Edits to a nanobody modelled against a betaproteobacterial cyclase/dehydrase

The surface covered by the nanobody lay across several strands of the target, a cyclase/dehydrase from Betaproteobacteria. It mixed aromatic and charged side chains and took in a short loop and the proline-rich C-terminal tail. All structures and effects on binding were computed, and none was tested experimentally.

Target sequence: MQVRRSALVARPASHLFDLIEGAEHYPAFLPWCAGATILVRDDSVVSADISIRFKGMGFEIRTRNPKRRPEFMAIYLERGPFRRFYGEWQLKVLAEDACKVNFLLDYEFDSAVMTRMAGPVFDKIADKLVDAFVQRAIDVPPPVLAPTAPAEAPRAPDADWPPP

Starting nanobody: QVQLQESGGGLVQPGGSLRLSCAASGFPINRVALRWYRQAPGEEREFVAFISWSEDITNYADSVKGRFTISRDNGKNTLYLQMNSLKPEDTAVYFCVAQFGVYDRSWGQGTQVTVSS

The two are predicted to dock like this:
């Protein structure tokens, strides 16, 4: 299963990035998200437990997302009913108030039962995920504050994460 | 079966250039994030370079930024590291790495780079 979606968004890349990174707010606008808990958050990584519910069933995932605000977030899975699960959010700054978002996700459930029961609904969730964040970015305007210059120095992603 | 095989290492004078290759088999390289690491004798492994799944996002260790360029050819299923303006401190075994999950990395066997006057 592979999902590739793109959109042009009349919002700053940092605004869209912060909505994507803010998993604790997902239940407010993603109907499939029953809950989300941040486990780790710093400048280079965010990890969260996310509860997914639909049609009387659901499952939980734990993600670990190396990131470089506002341009990039990888999606790795620590826990969940998947044999494989990889993704990327990429945001290209086009102007101060416009960006291009790319979303890439490749996944396979770890059982034939999960593939049959959860697969069609999860495929729709993944396929519409960009549209959901774009709509949220329109509904929640960016803050009107004096800009804080982020650190521009390149950072290695979480490249030293050791295998257990 | 996932396999990574580095090549292109060797002996080079300071200021010289080398291009490392990492041939991948058992998976398409356009579906994972890819990295280069290096290890000097008696040192811990050190991050060198990163390229995202879509190849538009790259990152480098400060010690190599501006001198090294990571790239790939999806048609040849091969990752590259172009190393310019080489210094004696770049002497190390260089490894390519494919990361499939938080704890799921595949490492190449490594290729030796020696920068010596």
């Amino acid at each position: 299963m592979q999902v590739r979606r793109s959109a042009l968004v009349a919002r700053p890349a940092s605004h869209l990035f912060d909505l994507i990174e803010g998993a604790e707010h997902y239940p407010a606008f993603l109907p499939w998200c029953a809950g989300a808990t941040i486990l780790v958050r710093d400048d280079s990584v965010v990890s969260a437990d996310i509860s997914i519910r639909f049609k009387g069933m659901g499952f939980e995932i734990r993600t670990r997302n190396p990131k470089r605000r506002p341009e990039f977030m990888a999606i790795y899975l620590e826990r969940g009913p998947f044999r494989r699960f990889y993704g990327e959010w990429q945001l290209k700054v086009l102007a101060e108030d416009a960006c291009k978002v790319n979303f890439l996700l490749d996944y396979e459930f770890d059982s034939a039962v999960m593939t049959r029961m959860a697969g069609p609904v999860f495929d729709k969730i993944a396929d519409k995920l960009v549209d959901a964040f774009v709509q949220r970015a329109i509904d929640v305007p960016p803050p009107v504050l004096a800009p804080t210059a982020p650190a521009e120095a390149p950072r290695a992603p979480d490249a030293d994460w050791p295998p257990p | 079966q996932v396999q990574l095989q580095e090549s292109g290492g060797g002996l080079v004078q300071p200021g010289g250039s080398l291009r490392l290759s990492c041939a991948a088999s058992g998976f398409p390289i356009n579906r994972v994030a890819l990295r280069w690491y290096r290890q000097a004798p008696g040192e811990e492994r050190e991050f060198v370079a990163f390229i995202s799944w879509s190849e538009d996002i790259t990152n480098y260790a400060d010690s190599v930024k501006g001198r090294f360029t990571i790239s790939r050819d999806n048609g040849k299923n091969t990752l590259y590291l172009q190393m310019n303006s080489l210094k004696p401190e770049d002497t190390a075994v260089y490894f390519c790495v494919a990361q499939f999950g938080v704890y799921d990395r595949s490492w190449g066997q490594g290729t030796q780079v020696t920068v010596s006057s």

Residues were numbered sequentially along each chain, not by an antibody scheme. Every edit was made to the binder, each time on the best design so far.

The first variant carried R105→K in CDR3. The starting design had no reliable placement on the target, so R105 had no assignable contacts. The predicted verdict was an impaired binder. The variant could not be placed either, which left the decline unexplained.

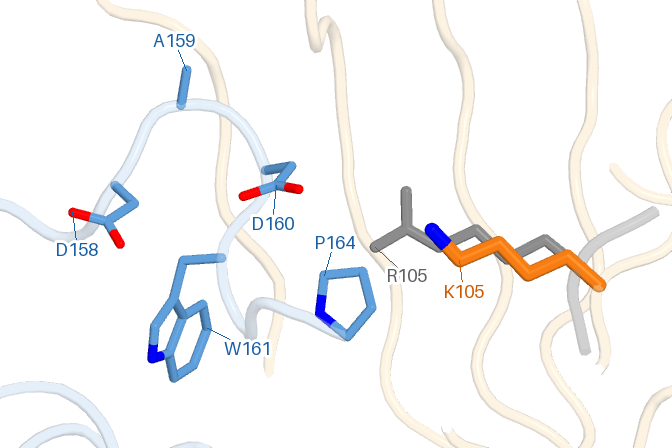
R105→K, with the old side chain in gray, the new one in orange, and target residues D158, A159, D160, W161 and P164 in blue. Throughout, dashed lines are the polar contacts of just the one model drawn; only those that persist from model to model count as bonds in the text.

Y103→V + R105→G shortened two CDR3 side chains whose partners were likewise unknown. Binding-wise, the variant was predicted to be about unchanged. Its position on the target remained uncertain, and the starting design was retained.

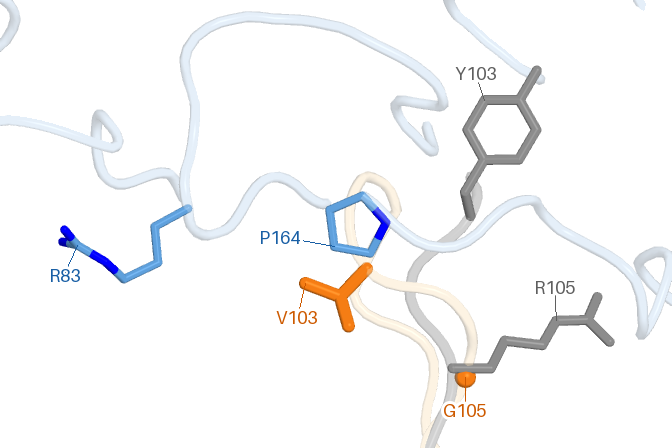
Y103→V + R105→G near target R83 and P164, with the old binder laid onto the new pose.

N59→T + G101→Y altered CDR2 and CDR3 at positions that had no defined contacts. Predicted binding deteriorated relative to the starting design. No dependable pose emerged to suggest a reason, and both edits were dropped.

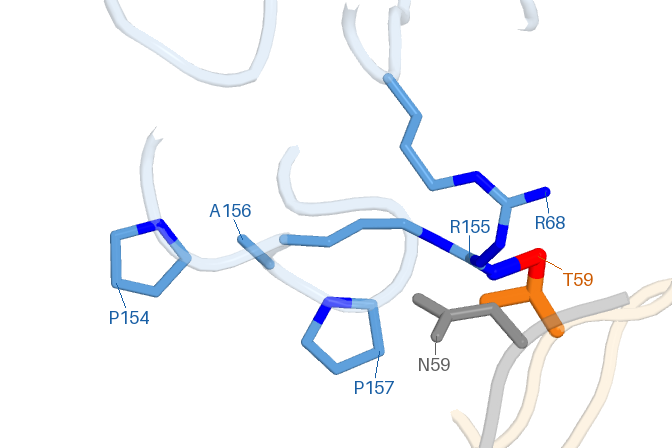
N59→T with target R68 and P154 to P157.

V32→I added one carbon to a CDR1 side chain that also had no assignable partner. The modelled result was a greatly improved binder, which became the best design so far. The nanobody now adopted a defined pose, with I32 against target Y86. The longer hydrophobic side chain may have reached the aromatic ring more easily and helped settle the loop.

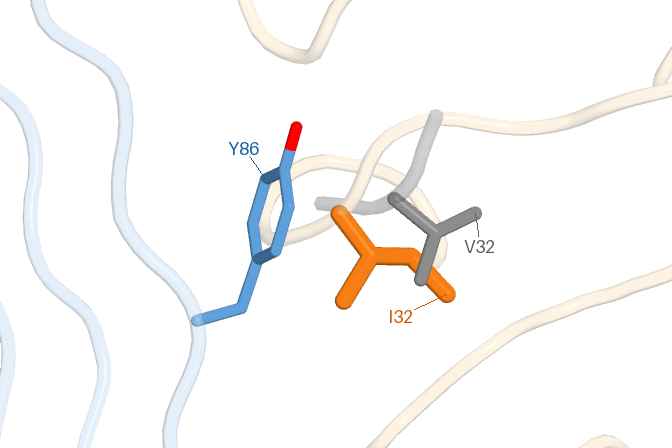
V32→I with target Y86.

G101→R replaced a CDR3 glycine that grazed target Y76 and L77. In terms of predicted binding, the variant was improved, and the edit was kept. R101 made only light contact with those residues and with target F82 and R83. Elsewhere, binder F47, F50 and N59 gained contacts with the target's tail at D160, P162 and W161, respectively, so the benefit may have come indirectly from better seating.

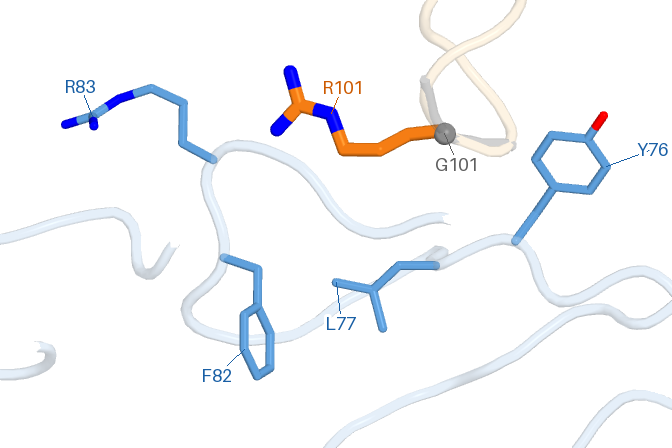
G101→R with target Y76, L77, F82 and R83.

S52→L + S54→Q enlarged two CDR2 serines, of which S52 lay against target F72 and S54 hydrogen-bonded to target Q90. Computed binding fell far below that of the best design so far, and the pair was discarded. The complex no longer had a reliable pose, possibly because one or both positions lacked room for a larger side chain.

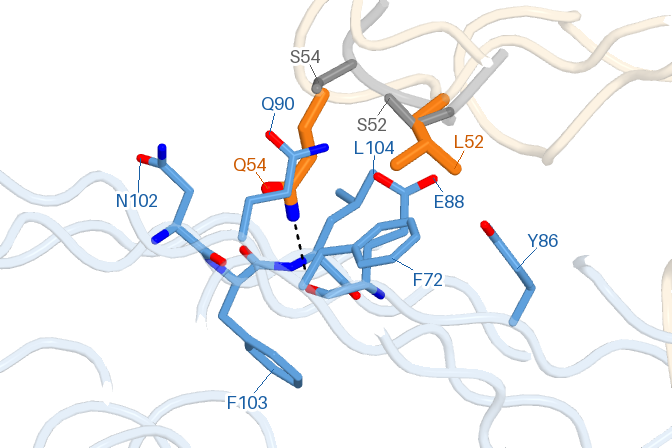
S52→L + S54→Q with target residues including F72, Y86, E88 and Q90.

I57→L + N59→D also lay in CDR2. I57 touched target F72, Q90 and W161, while N59 hydrogen-bonded to target R68 and shared the W161 contact. The prediction was for an impaired binder, and neither edit was kept. The pose shifted, leaving L57 with only target F72 and moving D59 against target R155 and A156. Binder R35, F47 and F50 lost tail contacts, which new contacts from binder F50 and R101 apparently did not offset.

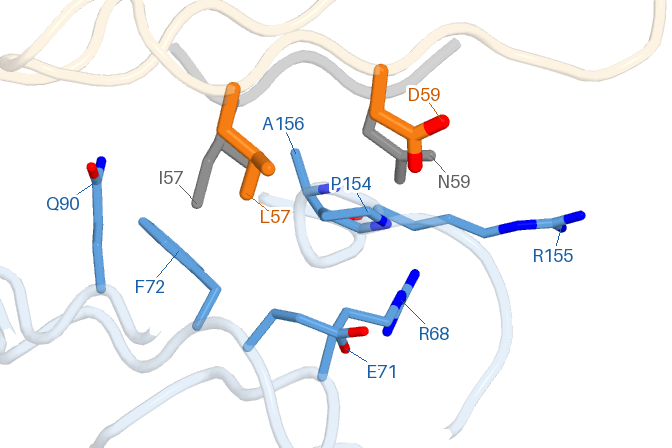
I57→L + N59→D with target residues including R68, F72, R155 and A156.

R31→K + I57→F combined a CDR1 edit with another replacement of I57, the neighbor of target F72, Q90 and W161. R31 formed a salt bridge with target D106 but sat near the like charge of target R84. Binding-wise, the variant was predicted to be greatly improved, and both edits were carried forward. K31 preserved the salt bridge without the close approach to R84. F57 rested against target R68, E71, F72 and W161, and binder S54 gained a backbone hydrogen bond to target E88, although binder F47 left target D160. Reduced repulsion and fuller aromatic packing were both plausible causes, and this variant did not separate them.

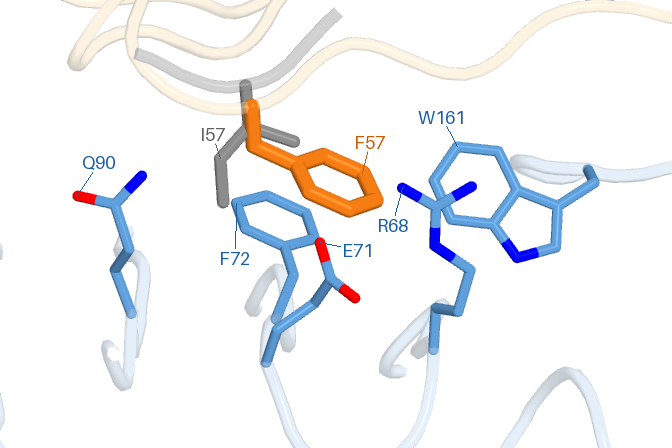
I57→F with target R68, E71, F72, Q90 and W161.

F50→Y + F100→M replaced a CDR2 ring nestled among target F72, W161 and P162 and a CDR3 ring that skimmed target Y76 and F85. Modelled binding deteriorated sharply, and the edits were rejected. The variant could not be positioned with confidence. A hydroxyl may have been hard to accommodate in the nonpolar surroundings of binder position 50, or F100 may have supported the shape of CDR3.

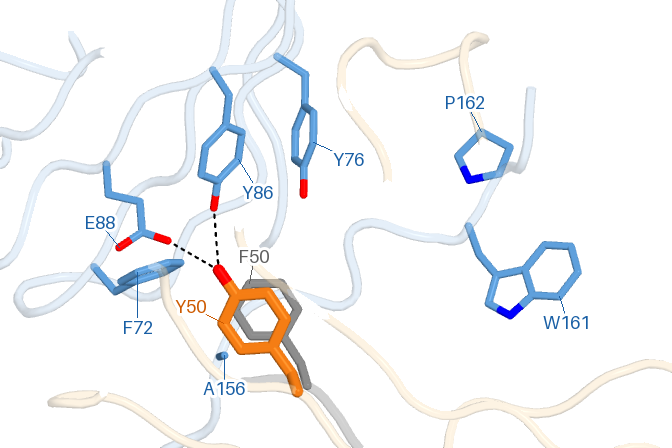
F50→Y with target residues including F72, Y76, W161 and P162.

R101→M + V102→R moved a positive charge one step along CDR3. R101 hydrogen-bonded to the backbone of target F82, while V102 contacted target R64, Y76, L77 and E78 and paired backbone to backbone with L77. The computed verdict was a weaker binder, which was set aside. M101 lost the hydrogen bond and lay against target L77, R84 and F85. R102 kept the backbone pairing and bonded to the backbone of target P164, but gave up packing with Y76 and L77 and brought its charge near R64. That repulsion and the lost interactions may have outweighed the gains.

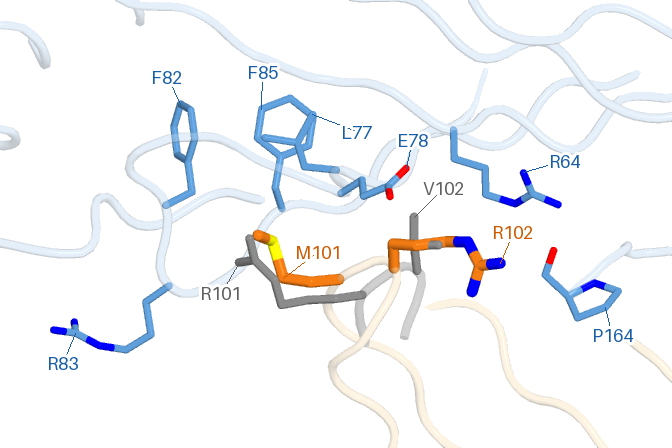
R101→M + V102→R with target residues including R64, L77, E78, F82 and P164.

F57→V removed the CDR2 ring that met target R68, E71, F72 and W161. As to predicted binding, the variant was impaired, and F57 stayed. V57 reached only target F72 and Q90, binder R35 and F50 lost target P162, and binder S54 lost its bond to target E88. This single edit suggested that the larger ring helped hold the target's strands and tail in one interface.

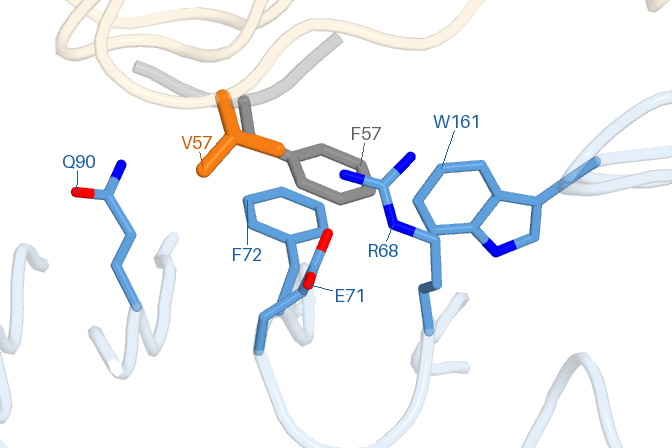
F57→V with target R68, E71, F72, Q90 and W161.

F57→L + F100→Y exchanged the same ring for leucine and added a hydroxyl to F100, which lightly touched target Y76 and F85. Binding was predicted to drop far below the best design so far, which was retained. L57 kept target R68 and F72 but lost E71 and W161, while Y100 stayed peripheral. Binder I32 and A33 gained packing with target Y86, but binder V102 lost its packing with target L77. The result again fitted a preference for a ring at position 57, although Y100 could have shared the blame.

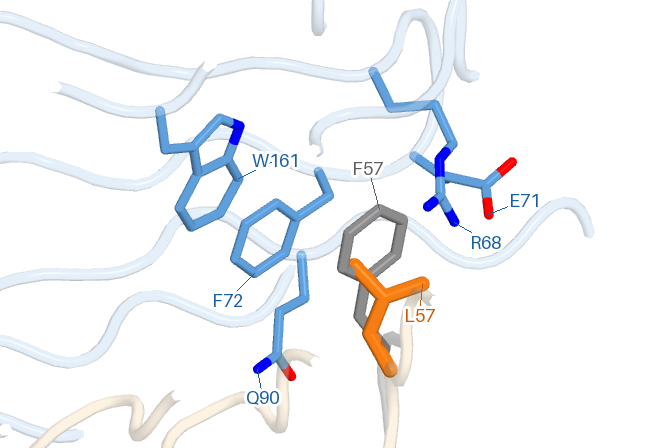
F57→L with target R68, E71, F72, Q90 and W161.

I32→V + R101→G restored two starting residues. By this stage I32 only brushed target Y86, and R101 bonded to the backbone of target F82. The modelled outcome was a severely impaired binder, and the reversal was not adopted. V32 had no stable target contact and G101 scarcely reached target Y76. The salt bridge from binder K31 disappeared, as did the backbone hydrogen bonds of binder S54 and V102. I32, R101 or both therefore probably helped position the loops despite making little direct contact.

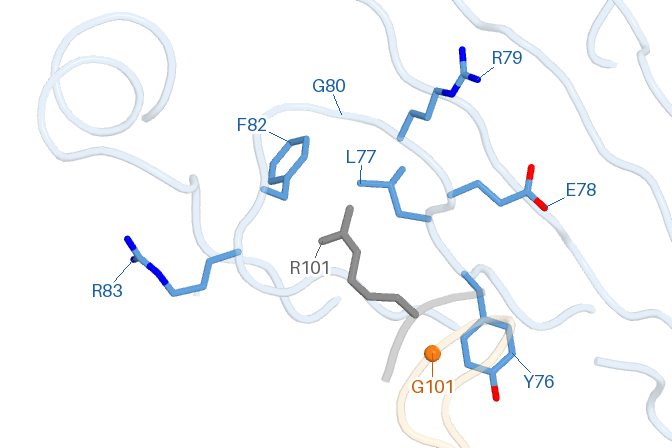
R101→G with target residues including Y76, L77, E78 and F82.

W53→F reduced a CDR2 side chain that spanned target Q2, Y86, E88, L104, L105 and D106. Binding-wise, the variant was computed to be greatly impaired, so W53 remained. F53 preserved a backbone hydrogen bond to target E88 but no longer reached Q2, L105 or D106. The smaller ring apparently covered too little of the strand surface, despite contacts gained elsewhere.

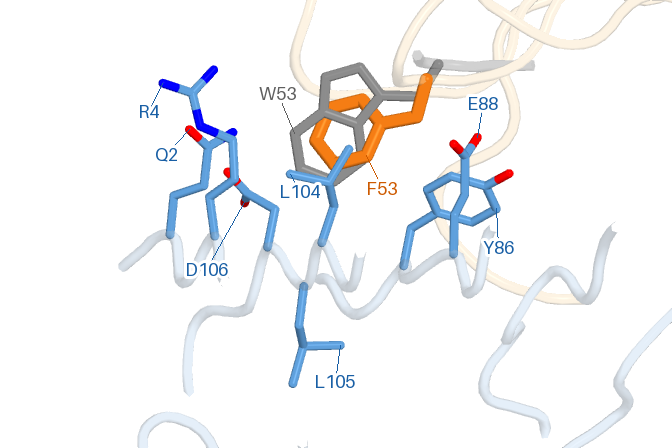
W53→F with target Q2, R4, Y86, E88 and L104 to D106.

F50→L + S52→F altered two CDR2 residues that shared target F72, with F50 also touching target W161 and P162. Predicted binding declined steeply, and neither edit was retained. The variant had no trustworthy pose. Lost aromatic packing at position 50 or crowding at position 52 could each have been responsible.

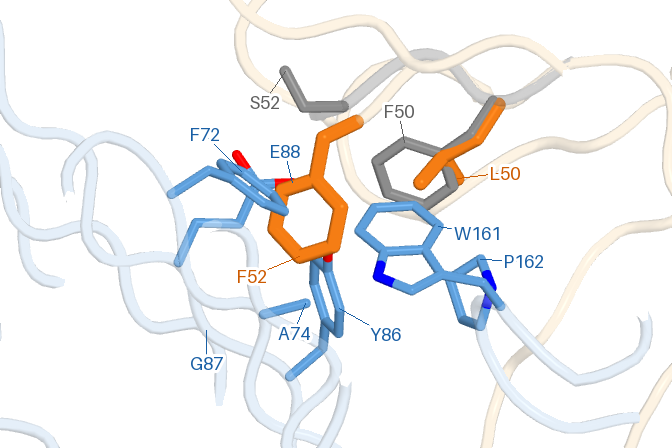
F50→L + S52→F laid onto the earlier design's pose, with target residues including F72, Y86, W161 and P162.

S54→D + V102→D placed acidic residues in CDR2 and CDR3. S54 made a backbone hydrogen bond to target E88, and V102 sat among target R64, Y76, L77 and E78. The predicted verdict was a much poorer binder, and the edits were dropped. No pose could be assigned reliably. The new carboxylates may have been repelled by target E88 and E78, or been costly to bury.

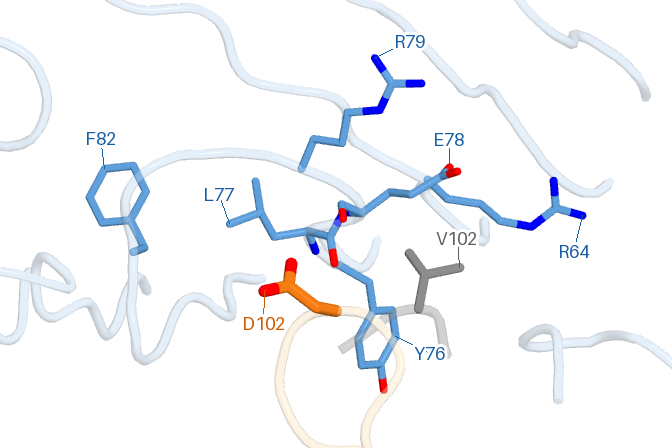
V102→D laid onto the earlier design's pose, with target residues including R64, Y76, L77 and E78.

The best design overall carried R31→K + V32→I + I57→F + G101→R. It had a confidently modelled interface and was predicted to bind far better than the start.

Final nanobody: QVQLQESGGGLVQPGGSLRLSCAASGFPINKIALRWYRQAPGEEREFVAFISWSEDFTNYADSVKGRFTISRDNGKNTLYLQMNSLKPEDTAVYFCVAQFRVYDRSWGQGTQVTVSS

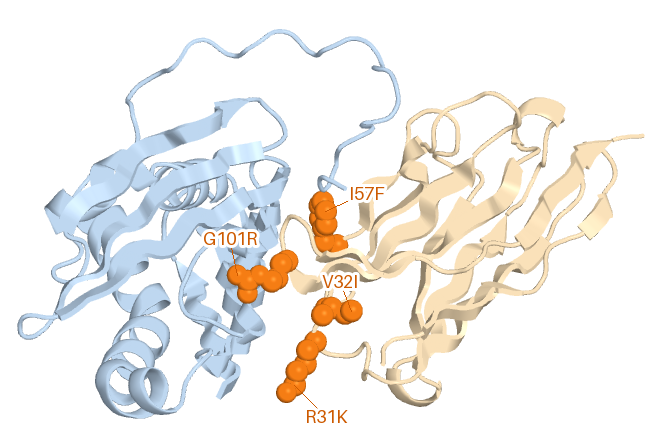
The whole final complex, with the target in pale blue, the binder in pale orange and the side chains that differ from the start as orange spheres.

Taken together, the predictions favored a binder with an aromatic CDR2: tryptophan at 53 to span the target's strands, and phenylalanine at 57, alongside F50, to meet target F72 and W161. They favored a compact hydrophobic residue at binder position 102, paired by its backbone with target L77, and lysine at 31 opposite target D106, with binder I32 and R101 apparently supporting the pose. Unedited binder residues added polar links, including R35 to target Y76, D56 to target K92 and Y37 to the tail's backbone.

The predictions disfavored smaller side chains at binder positions 53 and 57, as single edits showed. Less certainly, because the edits came in pairs, they also disfavored enlarging S52 or S54, replacing F50, N59 or F100, and placing either charge at position 102, where target R64 and E78 both lay close by.